# Antibody Fv designs against a Strongyloididae SAM domain-containing protein

The target is a SAM domain-containing protein from Strongyloididae: MSRPYKINFHRPMCFWNANEVEAWLKIKKPKLALRYSGIFINNYVTGRVLVDLTEADLAEIGVNNHEERQELLVEIKKGRLTSDLDEMMKLKDI

The starting Fv, with its heavy (H:) and light (L:) chains each numbered sequentially: VH: EVKLVESGGGLVQPGGSLTLSCATSGFTFNTGLMYWVRQTPEKRLEWVAYIILVGGIKYYSDAVKGRFTISRDNAKNTLFLQMSRLKSEDTAVYYCARQSAIYSDYWGQGTSVTVSS VL: DVVMTQTPLSLPVSLGDQASISCRSSQSIDESNILTFLHWYLQKPGQSPKLLIYKISNRYSGVPDRFSGSGSGTDFTLKISRVEAEDLGVYFCSQHRIGGSITFGGGTKLEIK

All structures and binding outcomes described here come from computation, and none has been measured.

## Heavy-chain CDR2 and the light-chain loops

Design 1 changes H:isoleucine 57 to valine and L:asparagine 33 to aspartate. It comes out ahead of the starting Fv in the prediction. In CDR-H2, H:Val57 is one carbon smaller than isoleucine but still rests against target Arg48 and Val49. In CDR-L1, L:Asn33 only grazes target Asn19, and the aspartate grazes both Asn17 and Asn19. Elsewhere, H:Thr31 loses its packing against target Glu60. These small shifts do not explain the gain, and neither substitution can take the credit alone. Both carry forward in the running best.

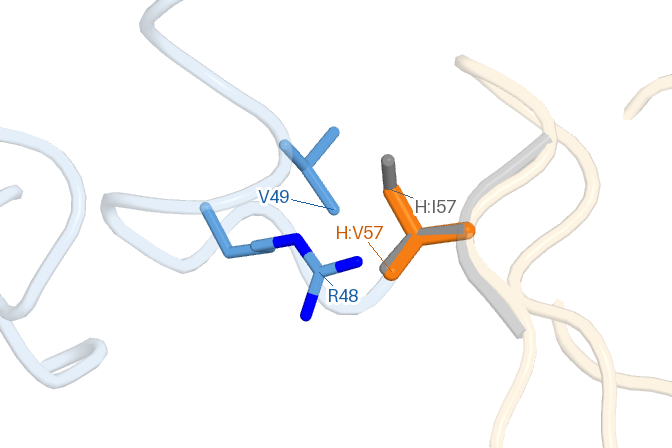
H:isoleucine 57 to valine beside target Arg48 and Val49, with the old side chain gray, the new one orange and target residues blue. Here and below, any dashes link polar atoms that lie close in one sampled model; the text goes by what most predictions agree on, which may be fewer bonds.

Design 2 changes H:tyrosine 59 to phenylalanine and L:isoleucine 98 to leucine. The prediction puts it far behind the running best. Before the change, H:Tyr59 in CDR-H2 brushes target Arg48, and L:Ile98 in CDR-L3 lies against target Tyr44. Afterward the Fv has no reliable placement on the target, so its contacts cannot be read. Removing a hydroxyl and moving a branch point both look conservative, yet either could be responsible. Neither is kept.

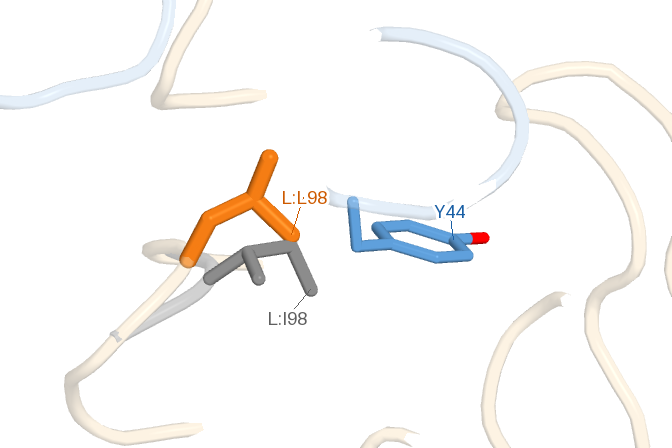
L:isoleucine 98 to leucine near target Tyr44, with the variant laid onto the earlier design's pose.

## The loops around target Asn42, Asn19 and Asp57

Design 3 changes H:serine 100 to histidine in CDR-H3, and it comes out ahead in the prediction. The serine hydrogen-bonds to target Asn42, whereas the histidine packs against that residue and keeps the position's backbone hydrogen bond to target Tyr44. The neighbors adjust around that tyrosine: H:Gln99 gains packing and H:Ile102 gains a backbone hydrogen bond, while H:Ala101 gives up both kinds of contact with it. H:Thr31 also eases away from target Ile61. The flat imidazole ring may cover Asn42 better than a hydroxyl can and help seat the loop. This design becomes the running best.

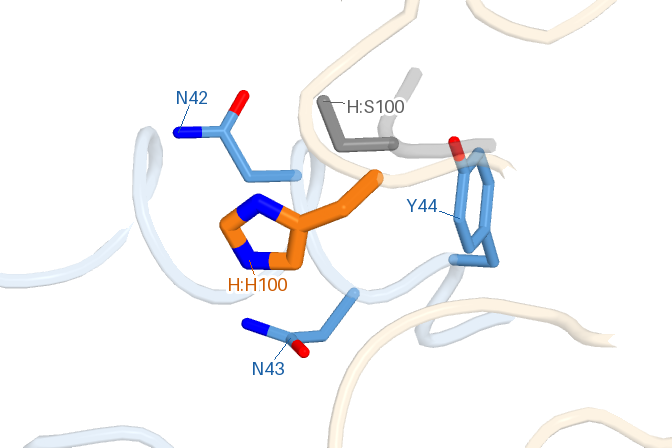
H:serine 100 to histidine, with target Asn42, Asn43 and Tyr44.

Design 4 changes L:isoleucine 34 to tryptophan in CDR-L1. It falls far behind in the prediction. The isoleucine fits against target Asn19 and Ile41, and its backbone hydrogen-bonds to Asn19. The tryptophan lies against target Asn19 and Glu22, with neither that bond nor the hydrophobic contact with Ile41. The backbone bonds from H:Gln99 and H:Ile102 to target Tyr44 disappear too, which suggests that the bulky indole shifts how the whole Fv sits. L:Ile34 stays.

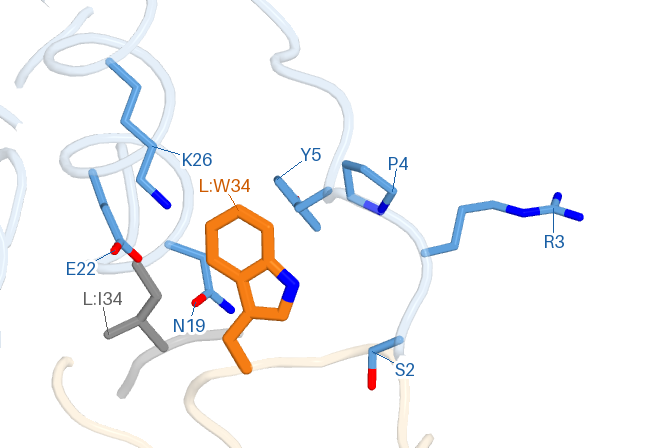
L:isoleucine 34 to tryptophan, with the old binder laid onto the new pose and target residues including Tyr5, Asn19, Glu22 and Lys26.

Design 5 pairs H:valine 54 to serine with H:alanine 101 to tyrosine, and comes out far behind in the prediction. In CDR-H2, H:Val54 leans on target Asp57 and Ile61, while serine offers only a hydrogen bond to Asp57. In CDR-H3, H:Tyr101 retains alanine's packing and backbone-to-backbone hydrogen bond with target Asn42. H:Leu53 gains contact with target Asn43, but H:Ile102 loses its backbone bond to target Tyr44. The cost could lie in the lost nonpolar cover on Ile61, the added bulk in CDR-H3, or both. The pair is dropped.

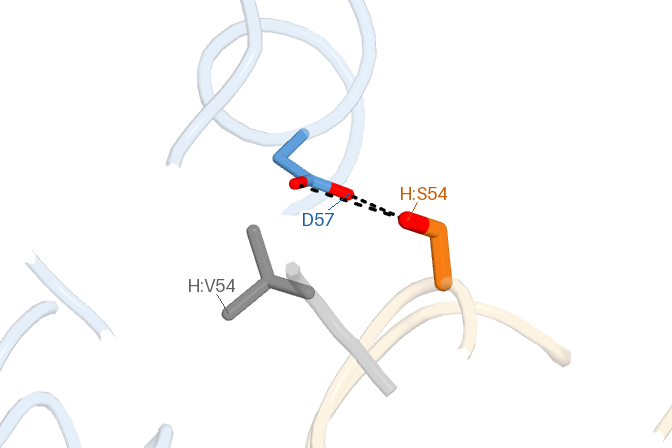
H:valine 54 to serine beside target Asp57, with the old binder laid onto the new pose.

Design 6 changes H:alanine 101 to isoleucine. In the prediction it lands well behind the running best, by a large margin. The larger side chain reaches target Ile41 and Tyr44 as well as Asn42, and H:Thr31 regains target Ile61. However, the backbone-to-backbone bond with Asn42 is gone, as is the bond from H:Ile102 to Tyr44. A likely reading is that alanine's small size lets the CDR-H3 backbone approach closely, and extra hydrophobic contact does not make up for disturbing it. The alanine is retained.

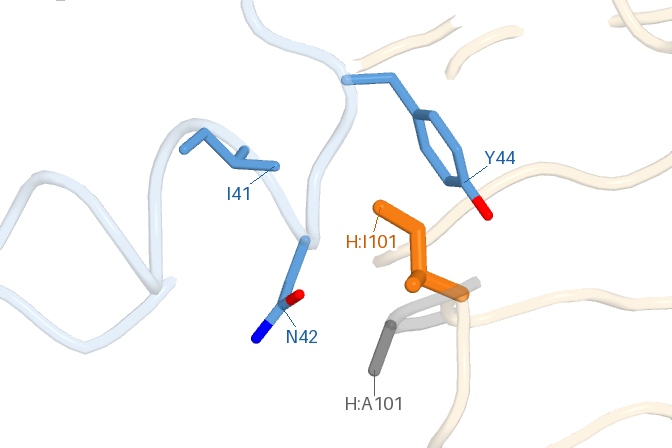
H:alanine 101 to isoleucine among target Ile41, Asn42 and Tyr44.

## The surroundings of target Tyr44

Design 7 changes H:glutamine 99 to methionine, H:histidine 100 to valine and L:leucine 35 to isoleucine. It comes out far behind in the prediction. In the running best, all three positions meet target Tyr44: H:Gln99 through packing and a backbone bond, H:His100 through a backbone bond, and L:Leu35, in CDR-L1, through packing. The histidine also covers target Asn42, and the leucine target Ala18. The variant's modelled position is too uncertain to interpret. Reshaping several sides of the tyrosine's site at once may be the problem, but no single substitution can be blamed, and none carries forward.

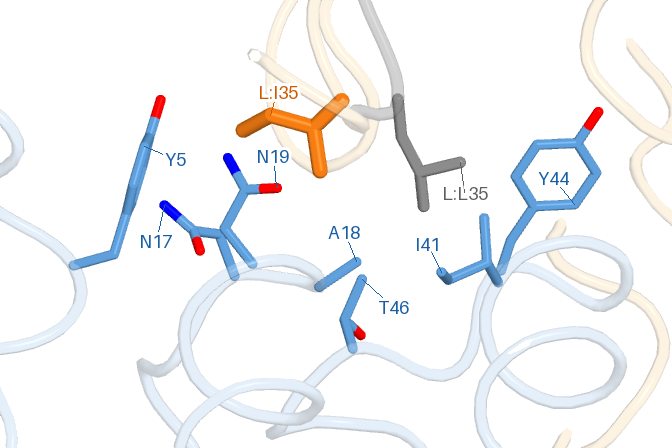
L:leucine 35 to isoleucine, with target residues including Ala18, Ile41, Tyr44 and Thr46.

Design 8 changes H:threonine 31 to glycine, H:valine 57 to isoleucine and H:isoleucine 102 to proline. The prediction places it behind the running best. In CDR-H1, H:Thr31 skims target Asn43, Glu60 and Ile61, and glycine skims only Asn43. The restored H:Ile57 meets target Arg48 and Val49 just as valine does. H:Pro102 has no lasting contact with the target, so this position's backbone bond to Tyr44 is lost, along with that of H:Gln99.

New hydrogen bonds form from H:Asn30 to the backbone of target Glu60 and from H:His100 to target Asn43. Proline restricts the backbone and has no amide hydrogen, which makes it a plausible cause of the setback, though it is not tested alone. The running best is unchanged.

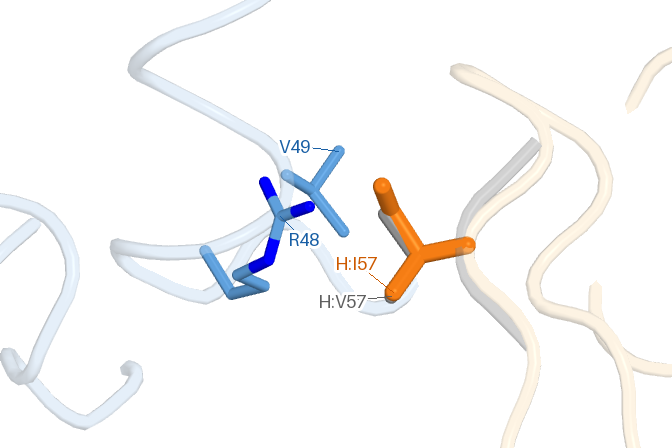
H:valine 57 to isoleucine next to target Arg48 and Val49.

Design 9 changes L:leucine 35 to valine and ends up far behind in the prediction. Leucine spans target Ala18 and Tyr44, but the shorter valine reaches only Ala18. The backbone bonds from H:Gln99 to target Tyr44 and from L:Ser32 to target Asn19 are also lost. Leucine's length, with its branch set farther from the backbone, appears to suit this gap better than a beta-branched side chain. That would fit the isoleucine in design 7 as well. L:Leu35 remains.

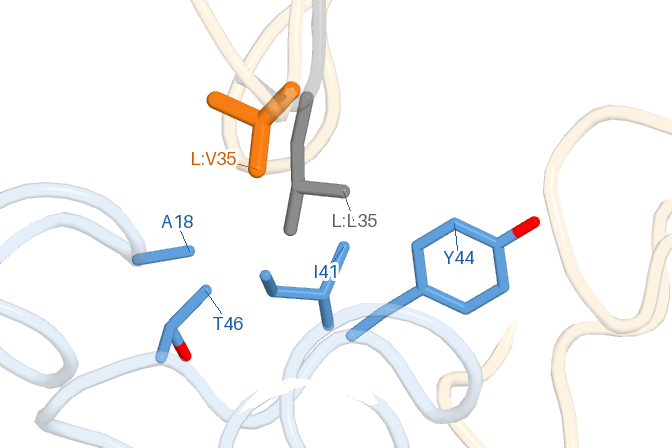
L:leucine 35 to valine, with target Ala18, Ile41, Tyr44 and Thr46.

## The patches around target Val49 and Ala18

Design 10 changes H:glycine 55 to valine, H:lysine 58 to proline and L:histidine 96 to phenylalanine. It comes out ahead in the prediction. H:Gly55 in CDR-H2 makes only glancing contact with target Asp57, whereas valine settles against target Val49, Asp52 and Leu53. H:Val54 now reaches Leu53 too, and H:Thr31 packs against target Ile61. In exchange, H:Val57 leaves Val49 and H:Gln99 loses its backbone bond to target Tyr44.

Neither H:58 in CDR-H2 nor L:96 in CDR-L3 holds a steady target contact before or after. Covering a largely hydrophobic patch with H:Val55 is the most visible explanation, although the other two substitutions could help indirectly by shaping their loops. All three enter the running best.

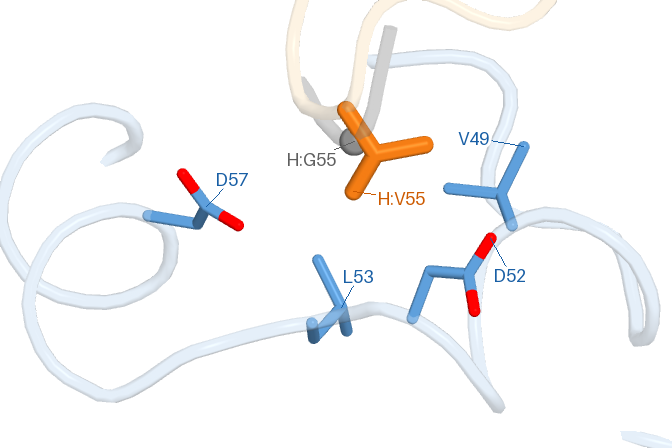
H:glycine 55 to valine, with target Val49, Asp52, Leu53 and Asp57.

Design 11 changes L:isoleucine 34 to serine. The prediction leaves it far behind the new running best. Isoleucine sits against target Ala18, Asn19 and Ile41 and makes its backbone bond to Asn19. Serine keeps only faint contact with Ala18 and Asn19, and the bond is lost. Together with the tryptophan of design 4, this suggests that a medium-sized aliphatic side chain both fills the site and holds the backbone where it can bond. The serine is not kept.

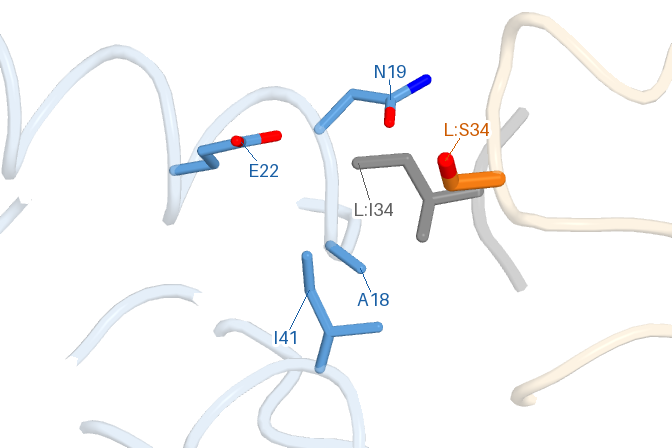
L:isoleucine 34 to serine beside target Ala18, Asn19, Glu22 and Ile41.

Design 12 combines H:valine 55 to threonine with L:isoleucine 98 to tryptophan, and falls far behind in the prediction. The valine covers target Val49, Asp52 and Leu53, and the isoleucine flanks target Tyr44. No dependable binding arrangement emerges for the variant. Threonine would bring a hydroxyl to a mostly nonpolar patch, and tryptophan might crowd the tyrosine, but these ideas rest on chemistry alone. Both substitutions are discarded.

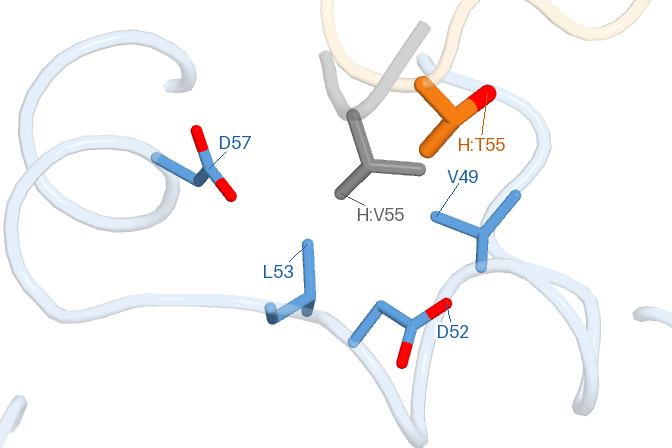
H:valine 55 to threonine, with target Val49, Asp52, Leu53 and Asp57.

## Aliphatic side chains flanking target Tyr44

Design 13 changes H:threonine 31 to serine and H:leucine 33 to alanine, both in CDR-H1. It comes out far behind in the prediction. H:Thr31 rests on target Ile61, while serine, lacking the methyl group, only brushes target Asn43. H:Ala33 still touches target Tyr44 as leucine does, but has much less surface to offer. Thinner nonpolar packing probably accounts for the result, though the share of each position is unknown. Threonine and leucine stay.

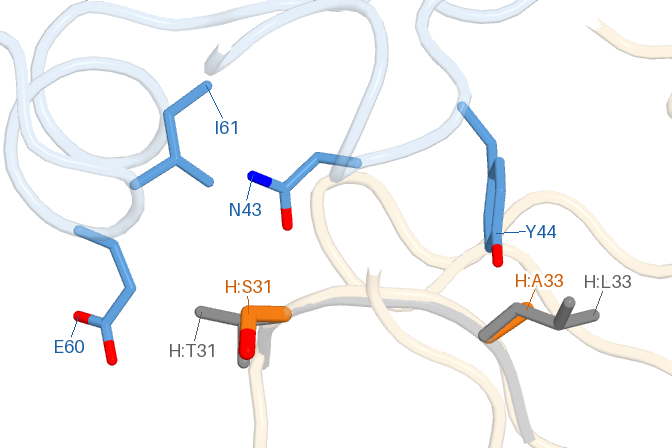
H:threonine 31 to serine and H:leucine 33 to alanine, with target Asn43, Tyr44, Glu60 and Ile61.

Design 14 changes H:isoleucine 52 to phenylalanine and H:alanine 101 to serine. Its predicted binding is far behind that of the running best. H:Ile52 in CDR-H2 bridges target Tyr44 and Val49, and H:Ala101 lies against target Asn42 with their backbones hydrogen-bonded. The variant cannot be positioned with any certainty, so there are no new contacts to explain the drop. A rigid ring may not fit the isoleucine's space, and even a hydroxyl may be unwelcome at H:101. Neither substitution is adopted.

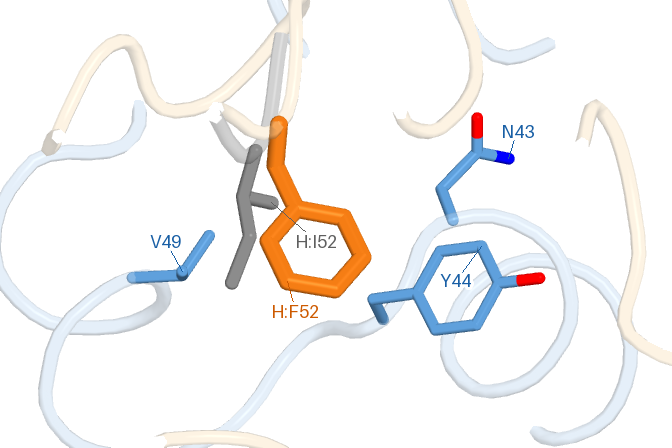
H:isoleucine 52 to phenylalanine near target Asn43, Tyr44 and Val49, with the variant laid onto the earlier design's pose.

Design 15 changes L:isoleucine 34 to proline, L:leucine 35 to phenylalanine and L:isoleucine 98 to valine. The prediction puts it far behind. L:Pro34 keeps contact with target Ala18 and Ile41 but loses both the packing and the backbone bond at target Asn19. L:Phe35 adds target Ile41, Val45 and Thr46 to leucine's partners Ala18 and Tyr44, and L:Val98 still meets Tyr44. H:Gln99 regains a backbone bond to that tyrosine as H:Ile102 loses its own. Losing the hold on Asn19 may outweigh the ring's wider reach, but the three effects cannot be separated. The running best stands.

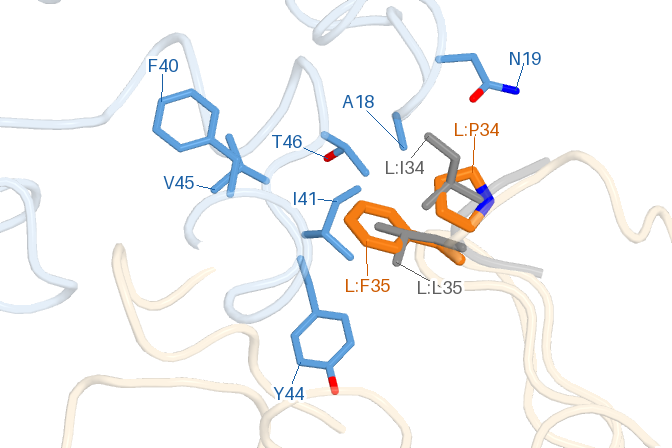
L:leucine 35 to phenylalanine and L:isoleucine 34 to proline, with target residues including Ala18, Asn19, Ile41, Tyr44, Val45 and Thr46.

## The whole interface

The best design overall is design 10: VH: EVKLVESGGGLVQPGGSLTLSCATSGFTFNTGLMYWVRQTPEKRLEWVAYIILVVGVPYYSDAVKGRFTISRDNAKNTLFLQMSRLKSEDTAVYYCARQHAIYSDYWGQGTSVTVSS VL: DVVMTQTPLSLPVSLGDQASISCRSSQSIDESDILTFLHWYLQKPGQSPKLLIYKISNRYSGVPDRFSGSGSGTDFTLKISRVEAEDLGVYFCSQFRIGGSITFGGGTKLEIK

It comes out far ahead of the starting Fv in the prediction, and its interface is modelled with confidence. It carries H:Val57 and L:Asp33 from design 1, H:His100 from design 3, and its own H:Val55, H:Pro58 and L:Phe96.

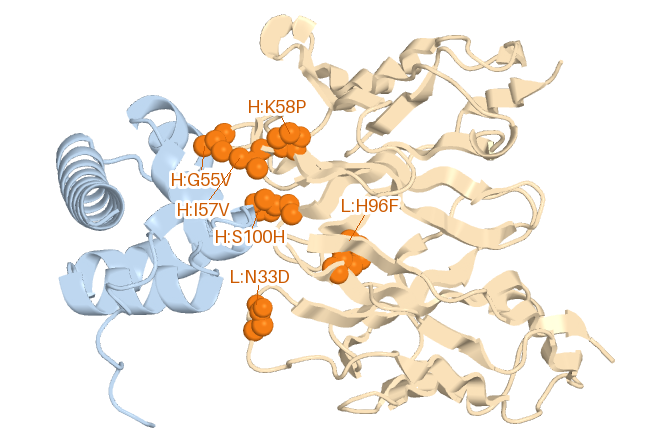
The whole final complex, with the target pale blue, the binder pale orange and the side chains that differ from the start as orange spheres.

The predictions favor a binder that encloses target Tyr44 with both chains. H:Leu33, H:Ile52, L:Leu35, L:Phe37 and L:Ile98 supply a hydrophobic lining, while H:Gln99 and the backbone of H:Ile102 supply hydrogen bonds. Beside target Asn42, they favor histidine over serine at H:100 and a small alanine at H:101, whose backbone pairs with the target's. The backbone of H:Gly32 holds neighboring target Asn43.

On one flank, the favored choice is isoleucine at L:34, against target Ala18, Asn19 and Ile41, with its backbone and that of L:Ser32 bonded to Asn19. On the other, compact valines at H:54, H:55 and H:57 cover the target surface formed by Arg48, Val49, Asp52, Leu53, Asp57 and Ile61, and CDR-H1 borders it at Glu60 and Ile61. The evidence for these valines comes only from combined substitutions.

The clearest things to avoid, each far behind in the prediction on its own, are tryptophan or serine at L:34, valine at L:35 and isoleucine at H:101. Designs that put proline where the backbone bonds to the target also come out behind, though always alongside other changes. Overall, the predictions favor added packing where the target has room for it, provided the close fit around Tyr44 and the backbone bonds to Asn19 and Asn42 are preserved.